# Side-chain changes in a minibinder for arsenite methyltransferase

The starting design is a 75-residue minibinder that lays two helices against a largely hydrophobic patch of its target, arsenite methyltransferase. All structures and binding effects described here are computed; none is measured.

Target sequence: MKSTAQPTVRDVQEYWNRRPCNIGHSKLEVGTRDYFDEVEQRKYFVENHIPGFAQFTRWKGKKVLEVGCGIGTDATNFARAGADYTGIELSGASLKVAQNRFEVFGLKGTFIPCNAEELSNYVDKRAFDLVYSFGVIHHTPNQRAVVEEIRKVVKDDGEFRMMVYAKNSWKDAMIEGGLDQPEAQSGCPIATTYTEEMVRELTDGLFEVTEARQAHIFPYVVEKYRQFEYEPQPWFAAMPPAMFDALERRFGWHFLITTRPI

Starting binder: MSREERRREIRKQLKELENFLRVLRILKRIMFPDDDDDDDDEEREIFEAYLKKLEKVDKRLSEEEEEEEEEEERE

Predicted complex (target, then binder):
């Protein structure tokens, strides 16, 4: 008998189908251009490390696979910058929104409903210059299997870039101190946090980690953030910028990992 | 703002500040482990100066809370 404490792919799928990630990040009508622009603006304002990590323009004319495209915010920017874009997503609800987004902006891309643990059954092997996964892998039941599948589809001279949650982080310290944050994975079936050693074990034998850094401390008043107001907590607003930068580098919640296939 | 509302606001600010200070002290120990050779570390000095500023704010808010309690008791 399977343990009810061990989530399945179906449990993860049902969770994200009920509430596609970032779907509520605008008060505007879902599916409009203004809605998608506001969702994007909010995401990159709060998580301003994403453009520098993704390097959207670097992949012009290149094949990019996004594992876990969600409602298509990063997808849009890869495609807009000229990548030959493919996105996979477990949530059918999320995928439909992403496809509509591409229609609204006149963009071309391929979207595939797919369990990332079976990725190589759905896309060509050794086909992609970049495989990019932001905030997805740490939510999967078999995270090593996902990385094994990615190795099969990335070109031997390509790159794999991922963001996973960091174990030694400001966010973890706040949770342990009883200071919950709105971006927490409350109720999510799986949310693994990673140390640098765990990342190297996850990629062992498949990818060489070429860069690993932490970013992202959430500084805003939670209630105002929920109302689309970006007011820093007084203590963060008063913090010397150099101190905040140092905290983000050492204790950021997002572990930004760049790798190359072995 | 009523006396009770002022006390609630002060208590809320104190709780938030003290929780923030607790997190900062934990992270400071991780960033700057207790050893005897840190006098020329600019990041440590910035951290310590900021913590001292917050500790002064904490003390001031605690005194304000006490003053509001004393006024409430007289009424």
């Amino acid at each position: 008998m399977k343990s009810t404490a061990q989530p399945t792919v179906r449990d993860v799928q049902e969770y994200w189908n009920r509430r596609p990630c970032n779907i509520g990040h605008s008060k505007l009508e879902v599916g409009t251009r203004d809605y998608f622009d506001e969702v994007e603006q909010r995401k990159y304002f709060v998580e301003n490390h994403i453009p520098g990590f993704a390097q959207f323009t670097r992949w012009k004319g290149k094949k990019v696979l996004e594992v876990g495209c969600g409602i298509g915010t990063d997808a849009t920017n890869f495609a807009r910058a000229g990548a030959d874009y493919t996105g996979i997503e477990l949530s059918g609800a999320s995928l439909k929104v992403a496809q509509n987004r591409f229609e609204v902006f006149g963009l071309k891309g391929t979207f595939i409903p797919c369990n990332a643990e079976e990725l190589s059954n759905y896309v060509d092997k050794r086909a992609f210059d970049l495989v990019y996964s932001f905030g997805v892998i740490h939510h999967t039941p078999n995270q090593r299997a996902v990385v094994e599948e990615i190795r099969k589809v990335v070109k031997d001279d390509g790159e794999f870039r991922m963001m996973v949650y960091a174990k030694n982080s400001w966010k973890d310290a706040m949770i342990e101190g009883g200071l919950d944050q709105p971006e927490a994975q409350s109720g999510c079936p799986i949310a693994t946090t990673y140390t640098e050693e765990m990342v190297r074990e996850l990629t062992d034998g498949l990818f060489e980690v070429t860069e690993a850094r932490q970013a992202h401390i959430f500084p805003y008043v939670v209630e105002k953030y929920r109302q689309f107001e970006y007011e820093p907590q007084p203590w963060f607003a008063a913090m010397p910028p150099a101190m905040f930068d140092a905290l983000e580098r050492r204790f950021g919640w997002h572990f930004l990992i760049t790798t190359r296939p072995i | 703002m009523s006396r009770e509302e002022r006390r609630r606001e002060i208590r809320k600010q104190l709780k938030e500040l003290e929780n923030f200070l607790r997190v900062l002290r934990i992270l400071k120990r991780i960033m700057f482990p207790d050893d005897d050779d840190d006098d020329d570390d600019e990041e440590r000095e910035i951290f310590e100066a900021y913590l001292k500023k917050l500790e002064k704010v904490d003390k001031r808010l605690s005194e304000e809370e006490e003053e509001e309690e004393e006024e409430e008791e007289r009424e």

On the binder's first helix, Phe20, Val23, Leu24 and Leu27 gather around target Trp170, while Ile30 and Met31 meet target Phe251. On the second, Phe47 and Tyr50 rest against target Met243, and Glu43 pairs with target Arg249.

Each trial alters the template, meaning the best design so far. Residues mentioned with numbers above 75 belong to the target, the others to the binder.

## Trial 1: p.Asn19Asp

Does p.Asn19Asp hurt binding?

Prediction: No, binding is essentially unchanged. Aspartate lies against target Leu179 just as asparagine does, suggesting that this contact tolerates a negative charge. New contacts elsewhere on the first helix bring no clear benefit, and the template stays.

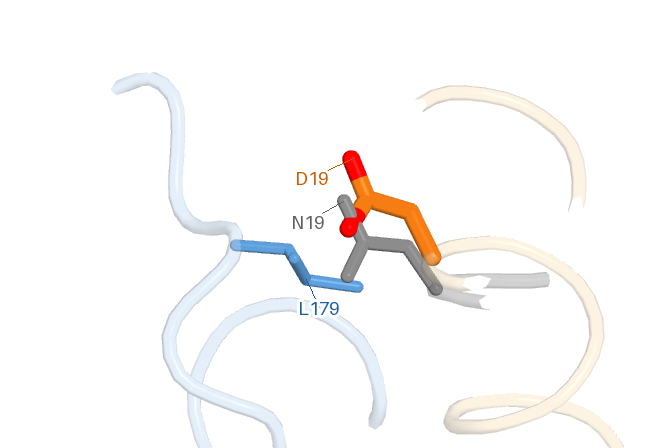
Position 19 in p.Asn19Asp beside target Leu179, with the old side chain gray, the new one orange and target residues blue. Each close-up shows one of several predicted models, with close polar atoms joined by dashes; the description keeps to bonds found in a majority of the models.

## Trial 2: p.Glu16Leu and p.Tyr50Leu

What impact do p.Glu16Leu and p.Tyr50Leu have on binding strength?

Prediction: It falls sharply, and the binder has no reliable placement. In the template, Glu16 only grazes the target, whereas Tyr50 hydrogen-bonds to the Trp235 backbone and covers Ala238, Met239, Pro240 and Met243. Leucine has neither the ring nor the hydroxyl, a plausible cause, though the two changes cannot be separated.

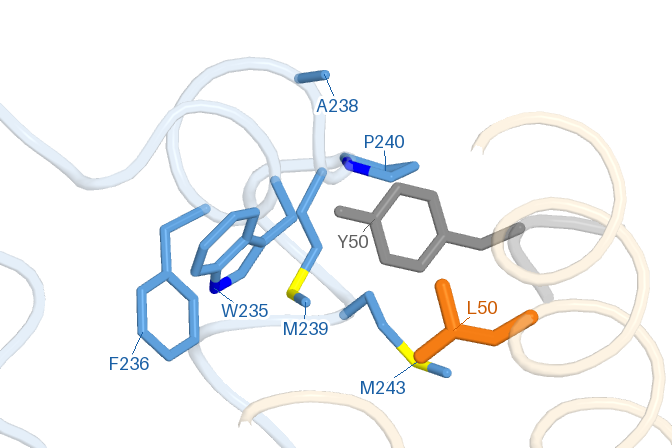
The p.Tyr50Leu change with target Trp235, Ala238, Met239, Pro240 and Met243.

## Trial 3: p.Val23Thr

How would p.Val23Thr alter the interaction with the target?

Prediction: It would weaken it. Threonine keeps valine's contacts with target Trp170 and Ala173 and adds Met174. Although similar in shape, it replaces a methyl group with a hydroxyl, which probably gives up water for little return among these nonpolar neighbors.

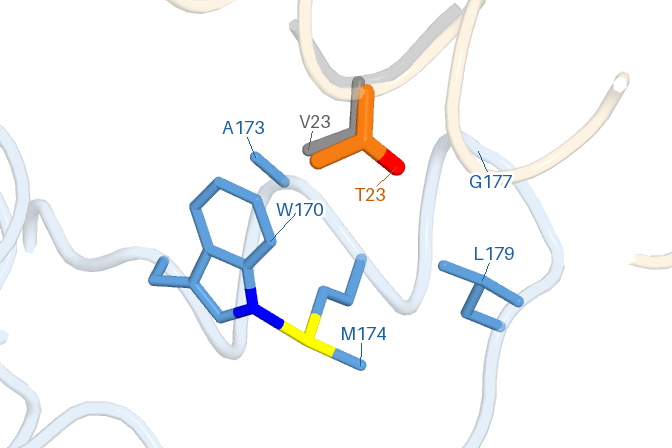
The p.Val23Thr change with target Trp170, Ala173 and Met174.

## Trial 4: p.Asn19Glu

Could you check whether the p.Asn19Glu version is a better binder than the template?

Prediction: No, they are on par. The longer glutamate still leans on target Leu179. With asparagine, aspartate and glutamate faring alike, the position seems indifferent to modest differences in length and charge. Asn19 stays.

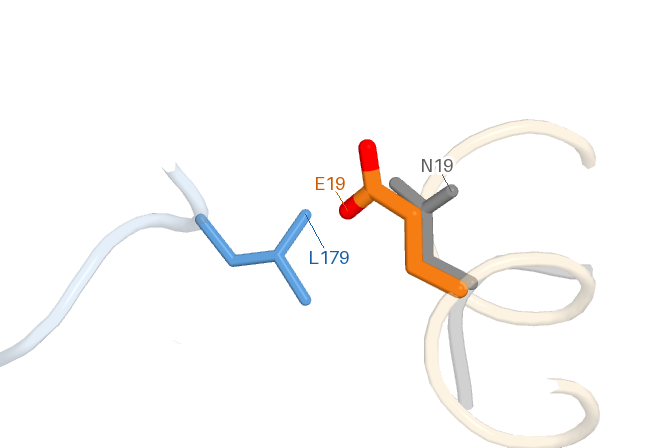
The p.Asn19Glu change beside target Leu179.

## Trial 5: p.Val23Gln and p.Phe47Val

Do p.Val23Gln and p.Phe47Val hurt binding?

Prediction: Yes, severely, leaving no dependable model of the complex. Glutamine puts a polar amide where Val23 meets target Trp170 and Ala173. Valine removes the ring with which Phe47 reaches target Met243 and Leu247. Hydrophobic packing probably suffers on both helices, but each change's share is unknown.

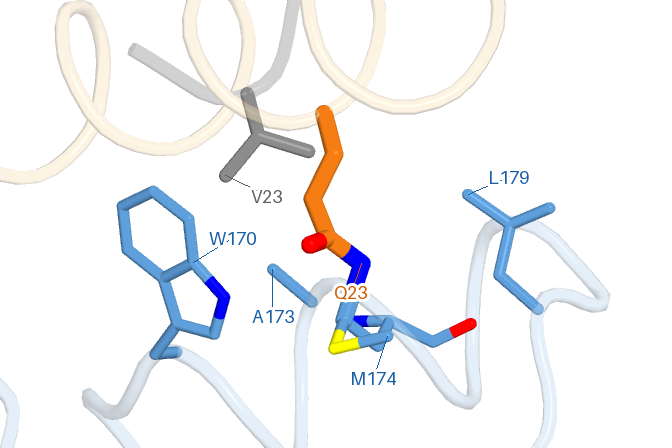
The p.Val23Gln change with target Trp170, Ala173, Met174 and Leu179.

## Trial 6: p.Glu18Lys

What does p.Glu18Lys do to binding strength?

Prediction: It increases it. Neither glutamate nor lysine makes a lasting contact with the target, so direct contacts do not explain the gain. Reversing one charge on this very acidic binder might help its overall electrostatics, but that is conjecture. The design with Lys18 becomes the template.

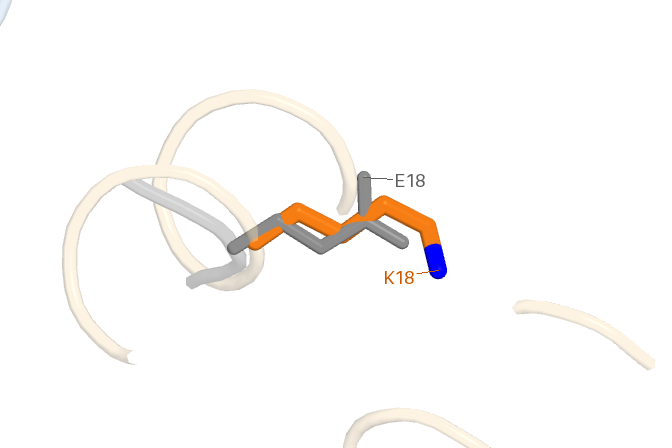
The p.Glu18Lys change, with no target residue near enough to be drawn.

## Trial 7: p.Arg22Ala and p.Tyr50Phe

How would p.Arg22Ala and p.Tyr50Phe affect the interaction?

Prediction: They would weaken it greatly. In the new template, Arg22 hydrogen-bonds to the backbone of target Gly177; alanine merely brushes Leu179. Phe50 keeps tyrosine's nonpolar contacts but loses the bond to the target's Trp235 backbone. Phe20 also shifts from Met174 and Leu179 toward Phe236 and Met239. The lost hydrogen bonds may help position the helices, though neither change is tested alone.

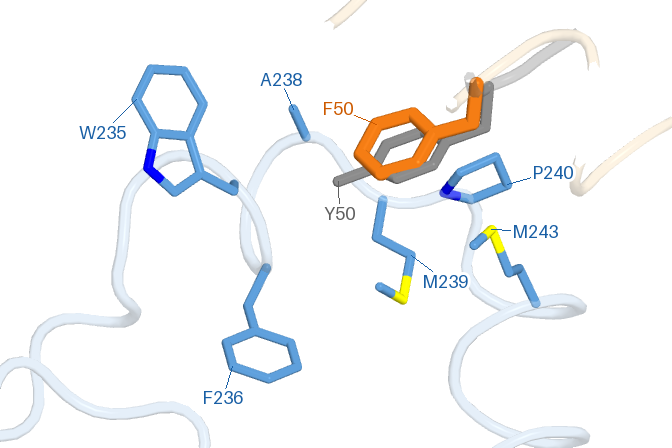
The p.Tyr50Phe change with target Trp235, Ala238, Met239, Pro240 and Met243.

## Trial 8: p.Phe20His and p.Val57Ala

Is the version with p.Phe20His and p.Val57Ala a better binder than the template?

Prediction: No, it is a poorer one. Phe20 nestles among target Trp170, Met174, Leu179 and Trp235. The smaller, more polar histidine keeps the tryptophans and gains Phe236, but leaves Met174 and Leu179. Position 57 stays clear of the target either way, making histidine the likelier cause, although alanine could affect the binder's own fold.

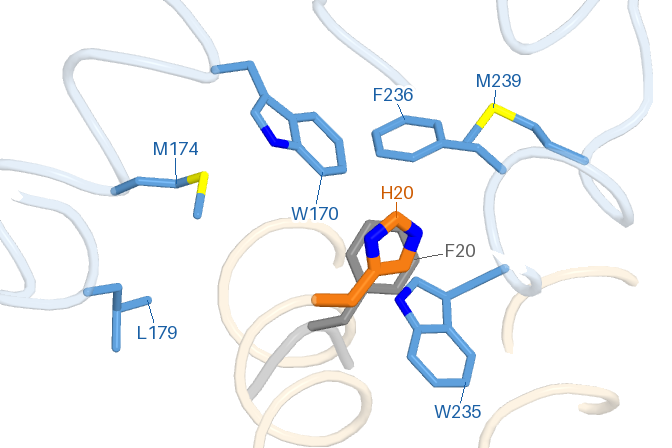
The p.Phe20His change with target Trp170, Met174, Leu179, Trp235 and Phe236.

## Trial 9: p.Phe20Trp and p.Phe47Val

Do p.Phe20Trp and p.Phe47Val hurt binding?

Prediction: Yes, badly. Trp20 touches target Trp235 and Phe236 but loses Trp170, Met174 and Leu179, as though too bulky for phenylalanine's place. Val47 retains Met243 but falls short of Leu247. The salt bridge from Glu43 to target Arg249 disappears, while one from Lys12 to target Glu223 forms. Either change, or both, could be responsible.

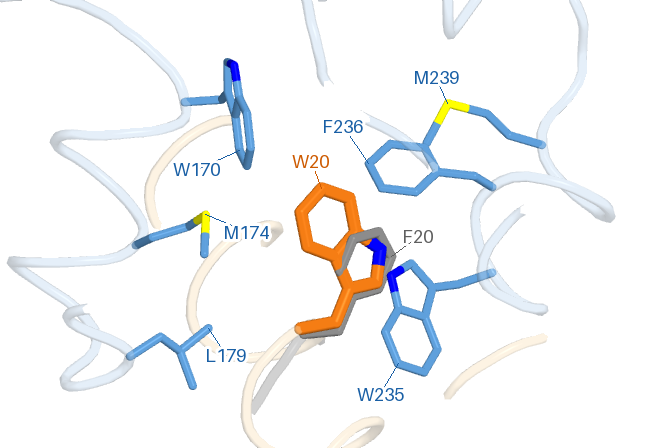
The p.Phe20Trp change with target Trp170, Met174, Leu179, Trp235 and Phe236.

## Trial 10: p.Val23Thr

What impact does p.Val23Thr have on binding strength now that the template carries Lys18?

Prediction: Binding strength drops steeply. Valine here rests on target Ala173, whereas threonine meets Trp170 instead, and nearby Phe20 lets go of Met174 and Leu179. Threonine has now fared worse in two backgrounds, supporting the inference that this site prefers a wholly nonpolar side chain.

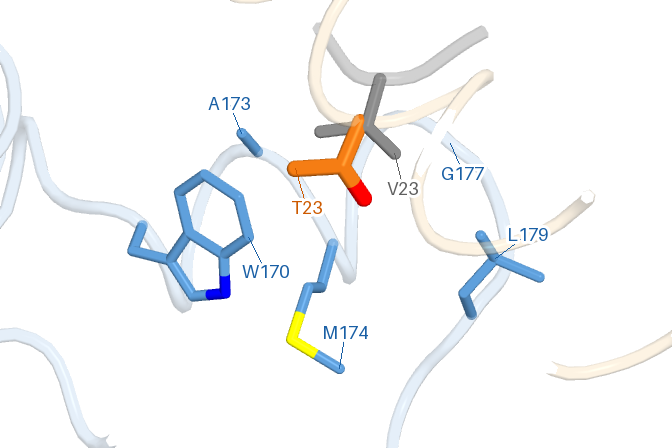
The p.Val23Thr change with target Trp170, Ala173, Met174 and Leu179.

## Trial 11: p.Asp37Glu

How would p.Asp37Glu alter the interaction?

Prediction: It likely would not alter it. Position 37 lies in the loop between the binder's helices, and neither residue holds on to the target. The change adds a little length while preserving the charge, and the template remains as it is.

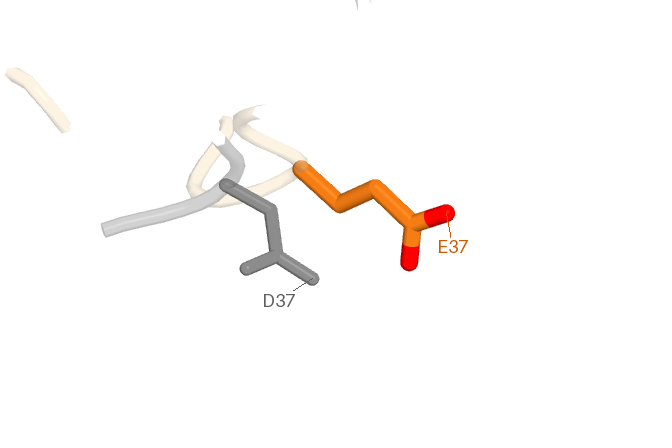
The p.Asp37Glu change, with no target residue close enough to appear.

## Trial 12: p.Asp40Asn

Does the p.Asp40Asn version bind better than the template?

Prediction: No, the two are about level. This loop position has no stable target contact before or after, and removing its negative charge seems to matter little. Making the binder less acidic therefore does not help everywhere. Asp40 stays.

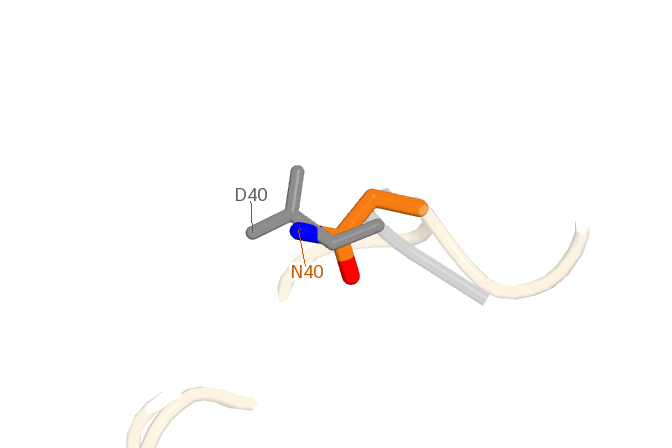
The p.Asp40Asn change, with no target residue within drawing range.

## Trial 13: p.Phe47Tyr

Does p.Phe47Tyr hurt binding?

Prediction: Yes, it does. Tyrosine meets the same target residues as phenylalanine, Met243 and Leu247, so no lost partner accounts for the decline. Its hydroxyl gains no hydrogen bond to the target and may sit poorly on this greasy surface.

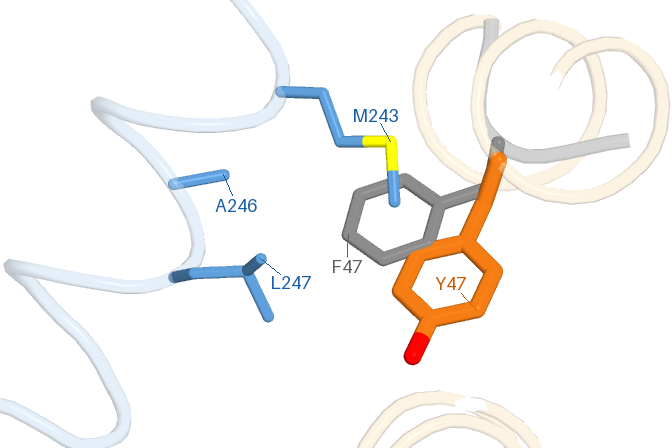
The p.Phe47Tyr change with target Met243, Ala246 and Leu247.

## Trial 14: p.Met31Tyr

What is the effect of p.Met31Tyr on binding strength?

Prediction: It decreases greatly. Methionine fits against target Ala246, Arg250 and Phe251; tyrosine keeps the latter two but loses Ala246. Farther along the helix, Phe20 parts from Met174 and Leu179, and Val23 trades Ala173 for Trp170. A rigid ring replacing a flexible chain may force the whole helix to sit differently.

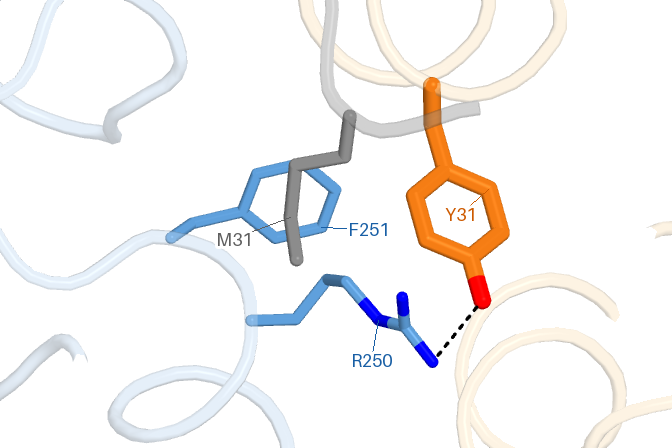
The p.Met31Tyr change with target Arg250 and Phe251, the old binder laid onto the new pose.

## Trial 15: p.Ile26Lys and p.Asp37Glu

How would p.Ile26Lys and p.Asp37Glu affect the interaction?

Prediction: They would strengthen it. Ile26 has no steady partner in the template, but the long, positively charged lysine forms a salt bridge with target Glu176. Glu37 remains away from the target, and Glu16 loses its contact with Trp235. Since p.Asp37Glu alone makes little difference on the same template, lysine probably supplies the gain. Both changes enter the template.

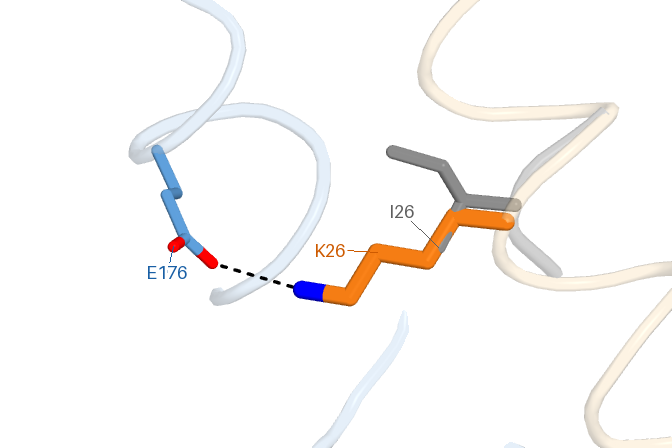
The p.Ile26Lys change beside target Glu176.

## Trial 16: p.Phe20His and p.Asp40Asn

Is the version with p.Phe20His and p.Asp40Asn a better binder than the template?

Prediction: No, it is far poorer. His20 touches both target tryptophans and hydrogen-bonds to Trp235, yet again loses Met174 and Leu179. Leu27 also slips off target Ala173. Asn40 stays off the interface and is about neutral on the earlier template, which points to histidine. Its hydrogen bond apparently cannot replace phenylalanine's nonpolar fit.

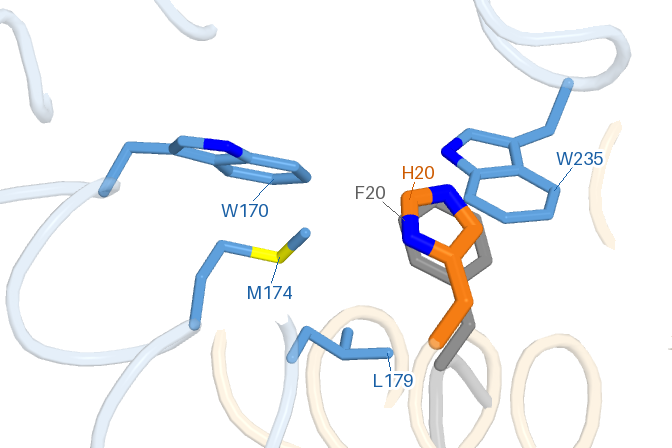
The p.Phe20His change with target Trp170, Met174, Leu179 and Trp235.

## The resulting design

The best design is that of trial 15, carrying p.Glu18Lys, p.Ile26Lys and p.Asp37Glu. It is predicted to bind far better than the start, with a confidently modelled interface.

Final binder: MSREERRREIRKQLKELKNFLRVLRKLKRIMFPDDDEDDDDEEREIFEAYLKKLEKVDKRLSEEEEEEEEEEERE

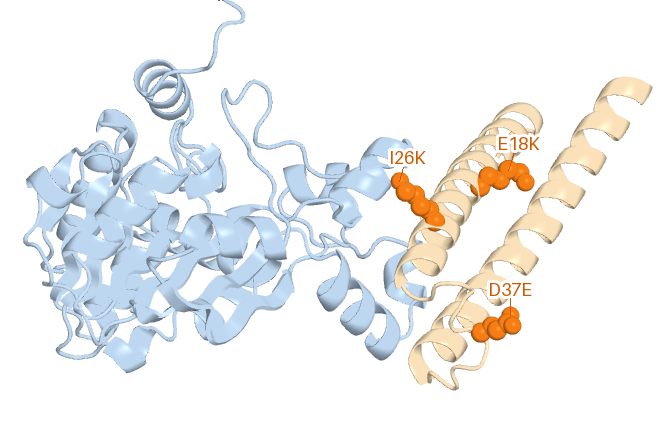
The whole final complex, with the target pale blue, the binder pale orange and side chains that differ from the start as orange spheres.

## What this target wants from a binder

The predictions favor a closely fitted nonpolar core: phenylalanine at binder position 20 among target Trp170, Met174, Leu179 and Trp235; valine at 23 against Ala173; flexible methionine at 31 by Ala246 and Phe251; and phenylalanine at 47 on Met243 and Leu247. Leu24, Leu27, Ile30 and Ile46 complete the modelled packing but are untested.

Around that core, they favor Lys26 opposite target Glu176 and, for unclear reasons, Lys18. Glu43 retains its salt bridge to target Arg249. Tyr50 and Arg22, which can bond to the target's backbone, seem worth keeping, though they are altered only in paired changes. Positions 19, 37 and 40 tolerate the polar replacements tried.

The predictions argue against polar groups at 20, 23 and 47, a bulky ring at 31 and, less certainly, enlarging 20 or shrinking 47. Several weaker designs gain new contacts while Phe20 loses Met174 and Leu179, so preserving that fit appears to matter more than adding contacts elsewhere.